Interviewer: A tyrosine on one of the target's helices lies against a cluster of the binder's aromatic rings. The target is a NifU N-terminal domain protein of the NIF iron-sulfur cluster assembly system, from Candidatus Magasanikbacteria.

Target: MDEIYREYILDLYRNPLNKKTLADFDVQHREYNPHCGDDIEVFIKFDEDGRVADIGHQGTGCAISQAAVSLIMEYVKGKAKEEILVISDSTMIELLGIPISPMRMKCATLGLQAIRKGIEHGLNEFNESKRI

Starting minibinder: EEEFKFRFFGFDEEEAEILMEIFQEVLAKVDENTSDDSVFAEARQRLEEYSEGMSPAQMIRVIYFIRFLVRQYRRESQ

Folding the sequences together gives this model.
């Protein structure tokens, strides 16, 4: 990996994008990766057309997982649920722009996994019996 | 196929040429006092002129990498 590109990834880790909660959300979902120690919670609000109107994440993790979730959230802004559900792990790797070892693959895709699983459980997230 | 050999290591040669052209143009219009938001807006405006043939993932990498390069340039200029 180019040394300057590595510094870019570290900069995204130190200055993450969309690291926030949402007061009003349609999706809340959390994923944990014991291999990296990553803990990512995602919040998504959809507009009346079913497109991402706002999105945020909370949690801790390694540089790769935090940079990845920052970038994937920029990527999914404005997309419909159907478009997001078909986003591949290869698209996540393309966004990062670095080679990802097998040991780090779960770190790289944890944020995307949280988003996809959160949307897949969207009806359950609509249950008024559960609070943040 | 040679064009794809660099896609896992940042940018391929064509992407790098576009990125460097946009970076030079952004640097020509900003100084140490220009806000990060203004740098982002300039980079985005320029990238839209080159966006044909780029995937949405490529565009995001270019925009945020240019913003990062401008920050690095400013730090090294001190």
């Amino acid at each position: 990996m180019d040394e300057i590109y590595r510094e870019y990834i570290l900069d995204l880790y130190r200055n993450p994008l969309n690291k926030k909660t949402l007061a009003d959300f349609d999706v809340q979902h959390r994923e944990y990766n014991p291999h990296c120690g990553d803990d990512i919670e995602v919040f998504i609000k959809f507009d009346e057309d079913g497109r991402v109107a706002d999105i945020g994440h909370q949690g801790t993790g390694c540089a790769i997982s935090q940079a990845a979730v920052s970038l994937i959230m920029e990527y999914v802004k404005g997309k419909a649920k159907e478009e997001i559900l078909v986003i591949s792990d290869s698209t996540m790797i393309e966004l990062l722009g670095i080679p990802i070892s097998p040991m780090r693959m779960k770190c790289a895709t944890l944020g995307l996994q949280a988003i996809r699983k959160g949307i897949e459980h969207g009806l359950n997230e609509f249950n008024e019996s559960k609070r943040i | 196929e040679e064009e794809f050999k660099f896609r896992f290591f940042g940018f391929d040669e064509e992407e790098a040429e576009i990125l460097m052209e946009i970076f030079q143009e952004v640097l020509a219009k900003v100084d140490e006092n220009t806000s990060d938001d203004s740098v982002f807006a300039e980079a985005r405006q320029r990238l839209e002129e080159y966006s044909e043939g780029m995937s949405p993932a490529q565009m995001i990498r270019v925009i945020y990498f240019i913003r990062f390069l401008v920050r690095q340039y400013r730090r090294e200029s001190q």

How do they meet?

Designer: Mainly through the binder's fourth helix, which runs past that tyrosine, target Y8, between target D11 and L95. All structures and binding effects here are predictions and may be mistaken.

Interviewer: Is the binder's S38E mutation an improvement over the start?

Designer: Yes, a predicted improvement, and it becomes the current lead. Neither side chain on this third helix steadily touches the target, so contacts don't explain the gain.

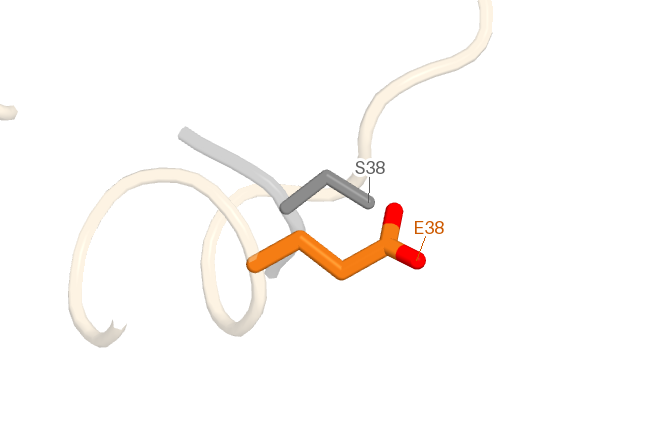
S38E, with no target residue nearby; close-ups show old side chains gray, new ones orange and target residues blue. Here and below, any dashes link polar atoms that lie close in one sampled model; some don't hold up in repeat predictions, and the text doesn't count them.

Interviewer: With A57V, Y64V and F65M, does it still hold on as well?

Designer: Yes, even better in the model, so all three stay. On the fourth helix, V57 adds target Y75 to alanine's contacts with E94 and L95. V64 gives up tyrosine's hydrogen bond to target E74 and sits against Y8, L12 and L71. M65 keeps target Y8 but loses Y5. The binder shifts, bringing its F40 against target L17 and E74. Smaller nonpolar side chains at 64 and 65 may seat it better, but no mutation can take sole credit.

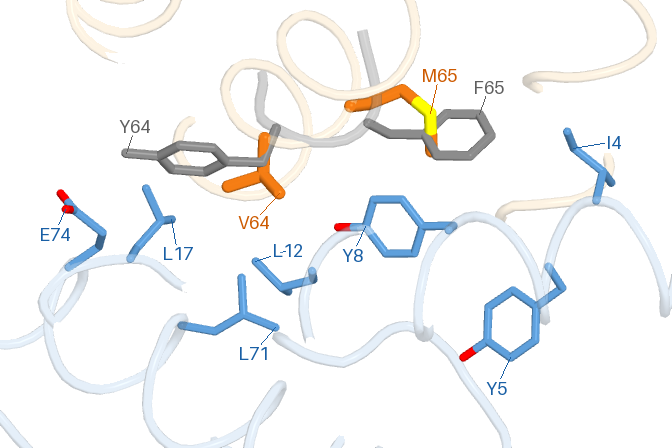
Y64V and F65M near target Y5, Y8, L12, L71 and E74.

Interviewer: Is this binder improved by R75A?

Designer: It appears not; predicted binding is unchanged, and the current lead stands. This fourth-helix arginine only grazes target D11, so alanine probably has little to lose.

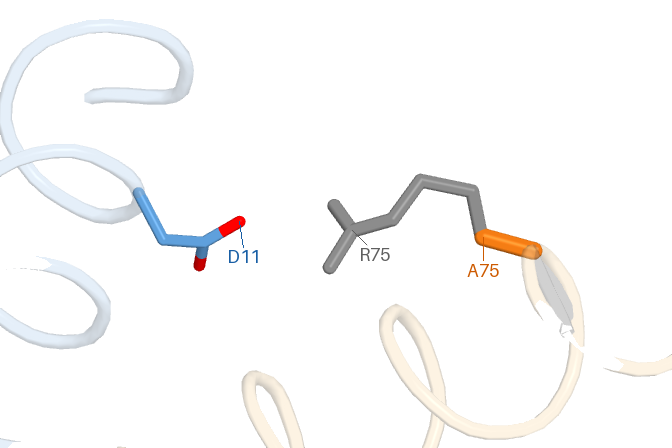
R75A beside target D11.

Interviewer: Does F9L make it less effective?

Designer: No, it's predicted to be equally effective, and isn't kept. On the first helix, phenylalanine touches target I4, Y5 and Y8, while leucine reaches only Y5. Binder V64 picks up target L17, perhaps compensating.

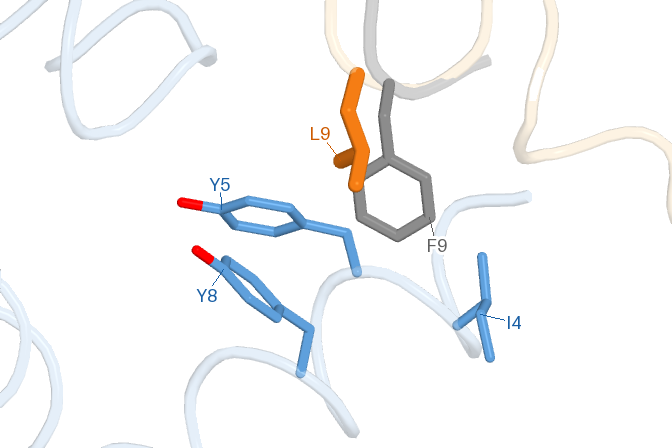
F9L beside target I4, Y5 and Y8.

Interviewer: Do F8A and Q72K improve on the current lead?

Designer: No, they're on par in the model, so neither stays. Alanine retains phenylalanine's contact with target M1. Where glutamine skims target E7, lysine forms a salt bridge and also touches I4, without net benefit.

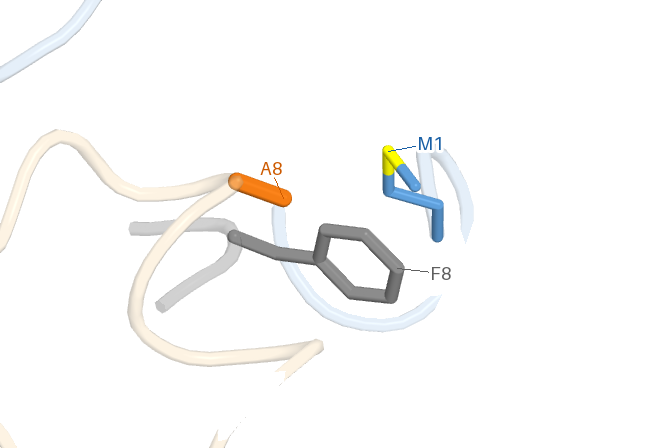
F8A beside target M1.

Interviewer: Does the grip survive R61M and R71A?

Designer: No, the predicted hold is far weaker. Methionine keeps arginine's contact with target L95, but A71 loses a salt bridge to target D11 and a hydrogen bond to N15. That polar loss is the likelier cause, though neither mutation is isolated.

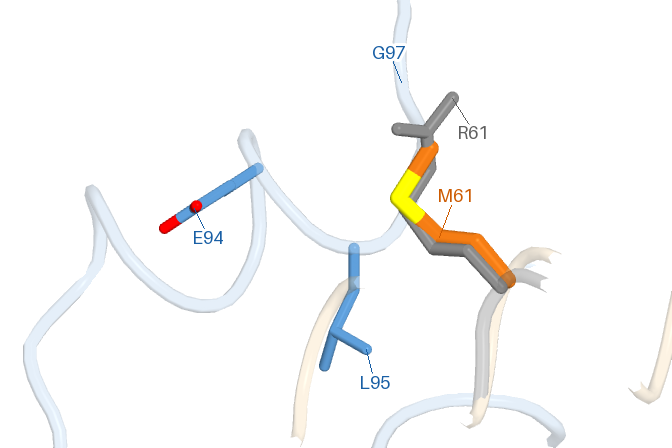
R61M near target E94, L95 and G97.

Interviewer: Is the binder improved by P56E and I60V?

Designer: It appears so; predicted binding improves, making this the current lead. Early in the fourth helix, E56 rests against target Y75, which proline hardly reaches. The smaller V60 keeps isoleucine's partners, target E74, Y75 and L95. On the third helix, binder D36 meets target L17, and D37 pairs with target K77 despite approaching the like-charged E74, while binder R44 loses its bridge to E74. The pair may let that helix settle differently.

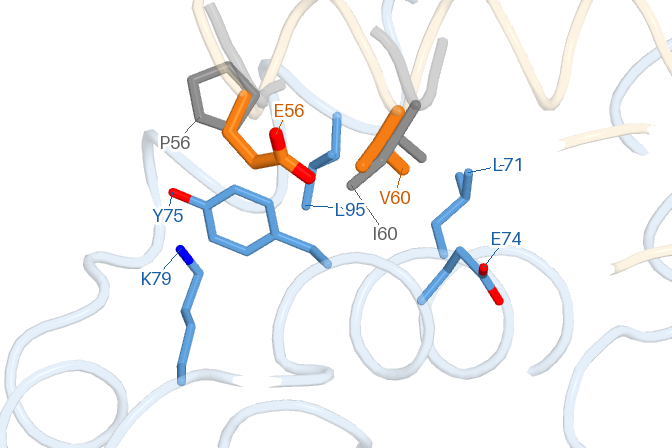
P56E and I60V near target L71, E74, Y75, K79 and L95.

Interviewer: Does F4Q render it less effective?

Designer: Yes, less effective by prediction. Neither residue has a steady target contact. Phenylalanine might support the first helix within the binder's fold, but that's an inference.

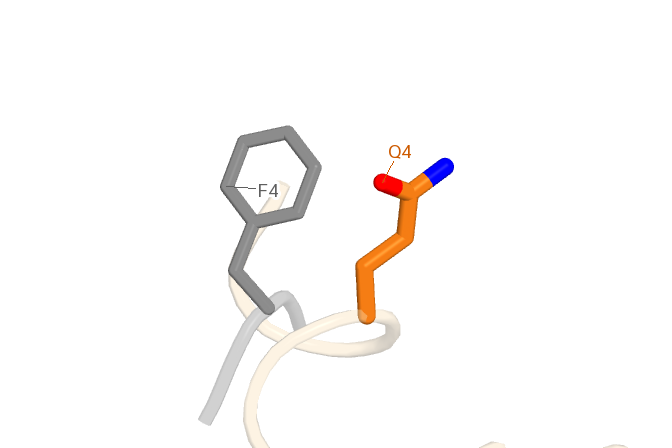
F4Q, with no target residue close enough to draw.

Interviewer: Is F4Q combined with F8A and F11L an improvement?

Designer: No, a predicted step backward. A8 loses phenylalanine's contacts with target M1 and I4, while positions 4 and 11 stay off the interface. F4Q already hurts alone, so the others' share is unclear.

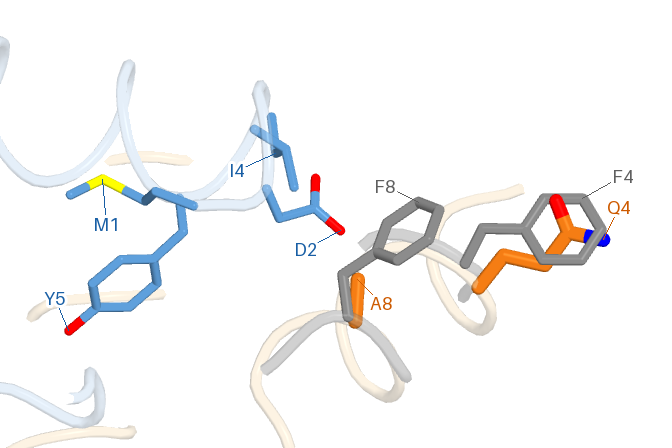
F8A and F4Q, with target M1, D2, I4 and Y5.

Interviewer: With E25L and R46L, does it hold on as well?

Designer: No, less well in the model. These second- and third-helix positions have no steady target contact before or after. Yet binder D36 and D37 lose target L17 and K77, suggesting an indirect effect.

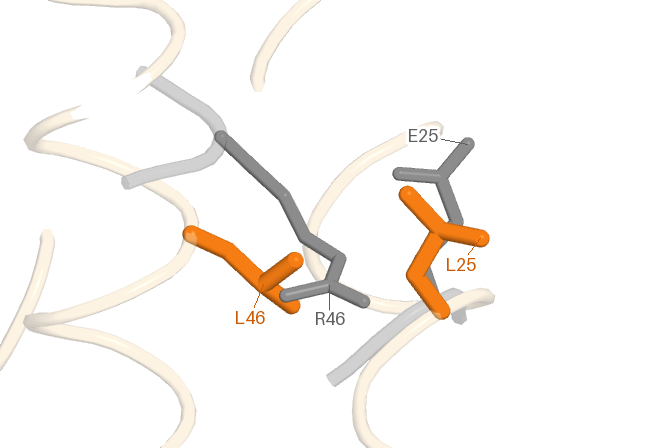
E25L and R46L, with no target residue in range.

Interviewer: Is it improved by R44K?

Designer: It appears not; predicted binding worsens. The charge is preserved, and neither side chain steadily touches the target. Again binder D36 and D37 disengage, and a new bridge from binder E56 to target K79 apparently doesn't compensate.

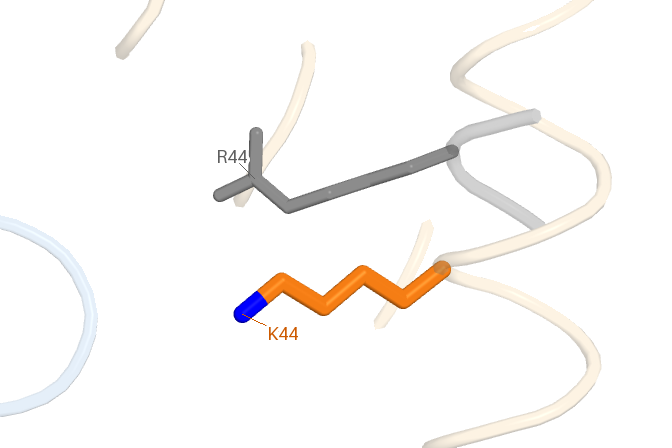
R44K, with no target residue near enough to show.

Interviewer: Does R46L alone make it less effective?

Designer: Yes, the model has it less effective. Position 46 stays clear of the target, but the same D36 and D37 contacts vanish. Arginine may help position the third helix, and its removal could account for the earlier decline with E25L.

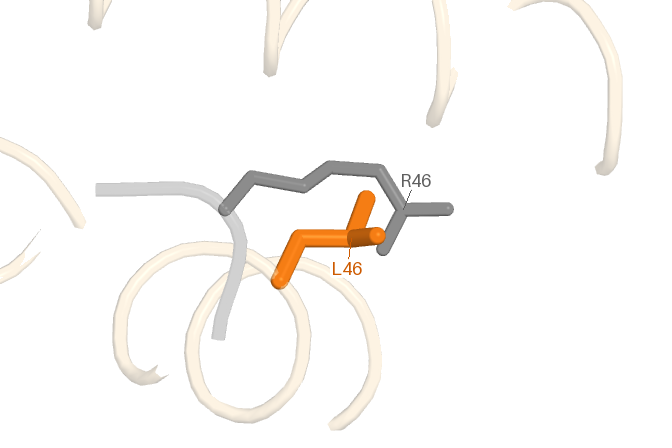
R46L, with no target residue nearby.

Interviewer: Do F8A, F9L and R61K together beat the current lead?

Designer: No, they're a computed step backward. A8 trades target M1 and I4 for Y5, including a backbone hydrogen bond, and L9 loses target I4 and Y8. K61 keeps target L95 but exchanges G97 for a hydrogen bond to E94's backbone. Binder F68 also leaves target I4, so thinner aromatic packing is a plausible cause.

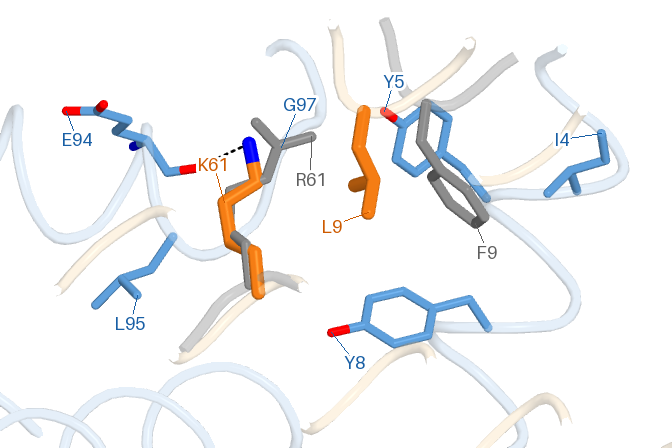
R61K and F9L near target I4, Y5, Y8, E94, L95 and G97.

Interviewer: Does it hold on as well with F9L, I18V and R46L?

Designer: No, its predicted grip weakens. L9 keeps target I4 but swaps Y8 for Y5, and positions 18 and 46 remain off the interface. R46L is unfavorable by itself, so this doesn't convict leucine at 9.

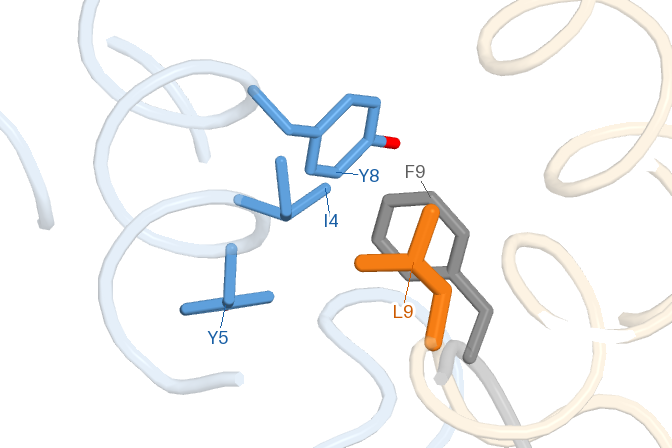
F9L alongside target I4, Y5 and Y8.

Interviewer: Is the binder improved by F9G?

Designer: It appears not; modelled binding worsens. The ring's contacts with target I4 and Y8 disappear, and glycine merely brushes Y5 and G97. Since leucine is tolerated in an earlier lead, the position probably needs some nonpolar bulk. Glycine may also loosen the helix.

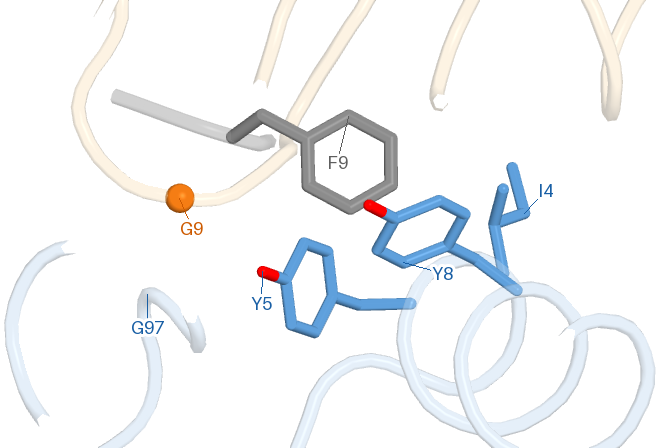
F9G near target I4, Y5, Y8 and G97.

Interviewer: Do E56N, Q58K and R67Y render it less effective?

Designer: Yes, far less effective by prediction. N56 still touches target Y75, and position 58 makes no steady contact either way. Y67 keeps target L17 but loses arginine's packing against N15 and hydrogen bond to its backbone. That may matter most, though the mutations aren't separated.

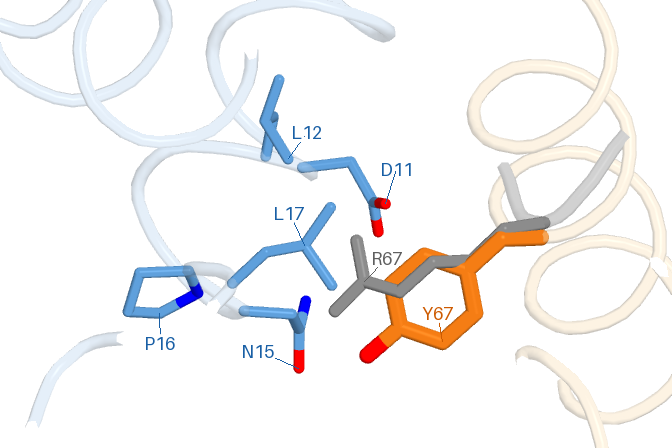
R67Y near target D11, L12, N15, P16 and L17.

Interviewer: Is F8A with R44K an improvement?

Designer: No, a predicted step backward. A8 gives up target M1 and I4 and only grazes D2. K44 stays off the target, and binder D36 and D37 disengage as with R44K alone, which could explain the decline.

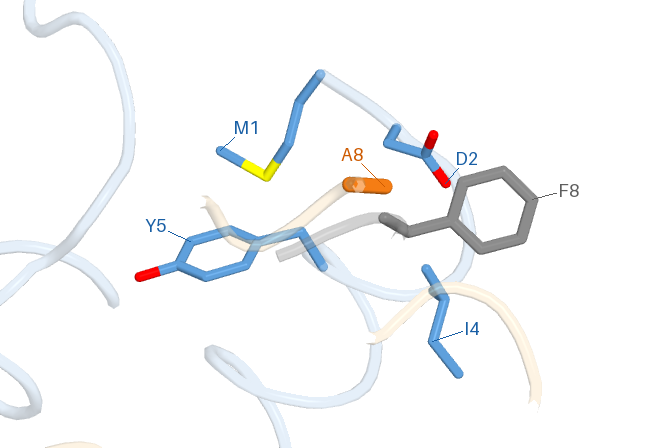
F8A near target M1, D2, I4 and Y5.

Interviewer: With D37E and R67K, does it still hold on as well?

Designer: No, less well in the model. The longer E37 escapes target E74's like charge but loses the bridge to K77. K67 keeps target L17 and the hydrogen bond to N15's backbone, yet no longer packs against N15. Preserving charge seems insufficient, though either mutation could be responsible.

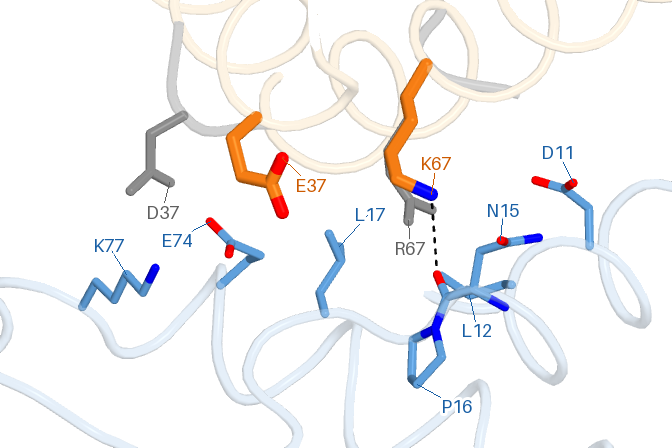
R67K and D37E near target D11, N15, L17, E74 and K77.

Interviewer: Which design comes out best overall?

Designer: The one carrying S38E, P56E, A57V, I60V, Y64V and F65M. It's predicted to bind far better than the start, with a confidently modelled interface.

Final binder: EEEFKFRFFGFDEEEAEILMEIFQEVLAKVDENTSDDEVFAEARQRLEEYSEGMSEVQMVRVIVMIRFLVRQYRRESQ

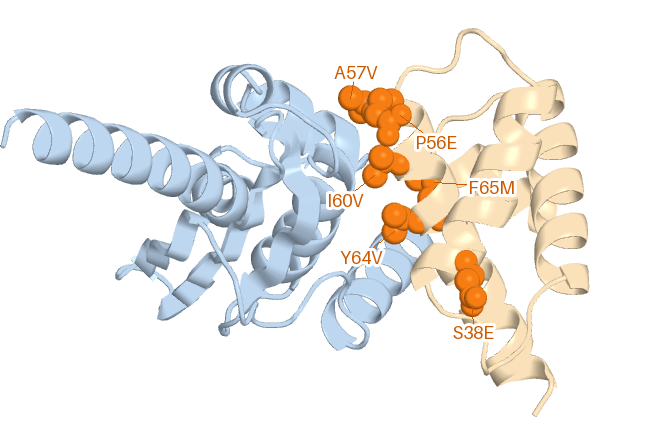
The final complex, target pale blue and binder pale orange, with side chains changed from the start as orange spheres.

Interviewer: What does this target want from a binder?

Designer: The predictions favor a compact nonpolar face on the fourth helix: valines at 57 and 60 against target Y75 and L95, valine at 64 against Y8, L12, L17 and L71, and methionine at 65 against Y8. Binder F9 and F68 cover target I4 and Y8, while F40 meets L17.

Around that core, they favor binder R71 for target D11 and N15, R67 for N15's backbone, R61 along L95, E56 against Y75 and D37 opposite K77, though these preferences come from combined mutations. They argue against glycine at binder position 9, and against assuming that residues off the interface are free to change: F4Q, R44K and R46L each weaken predicted binding alone.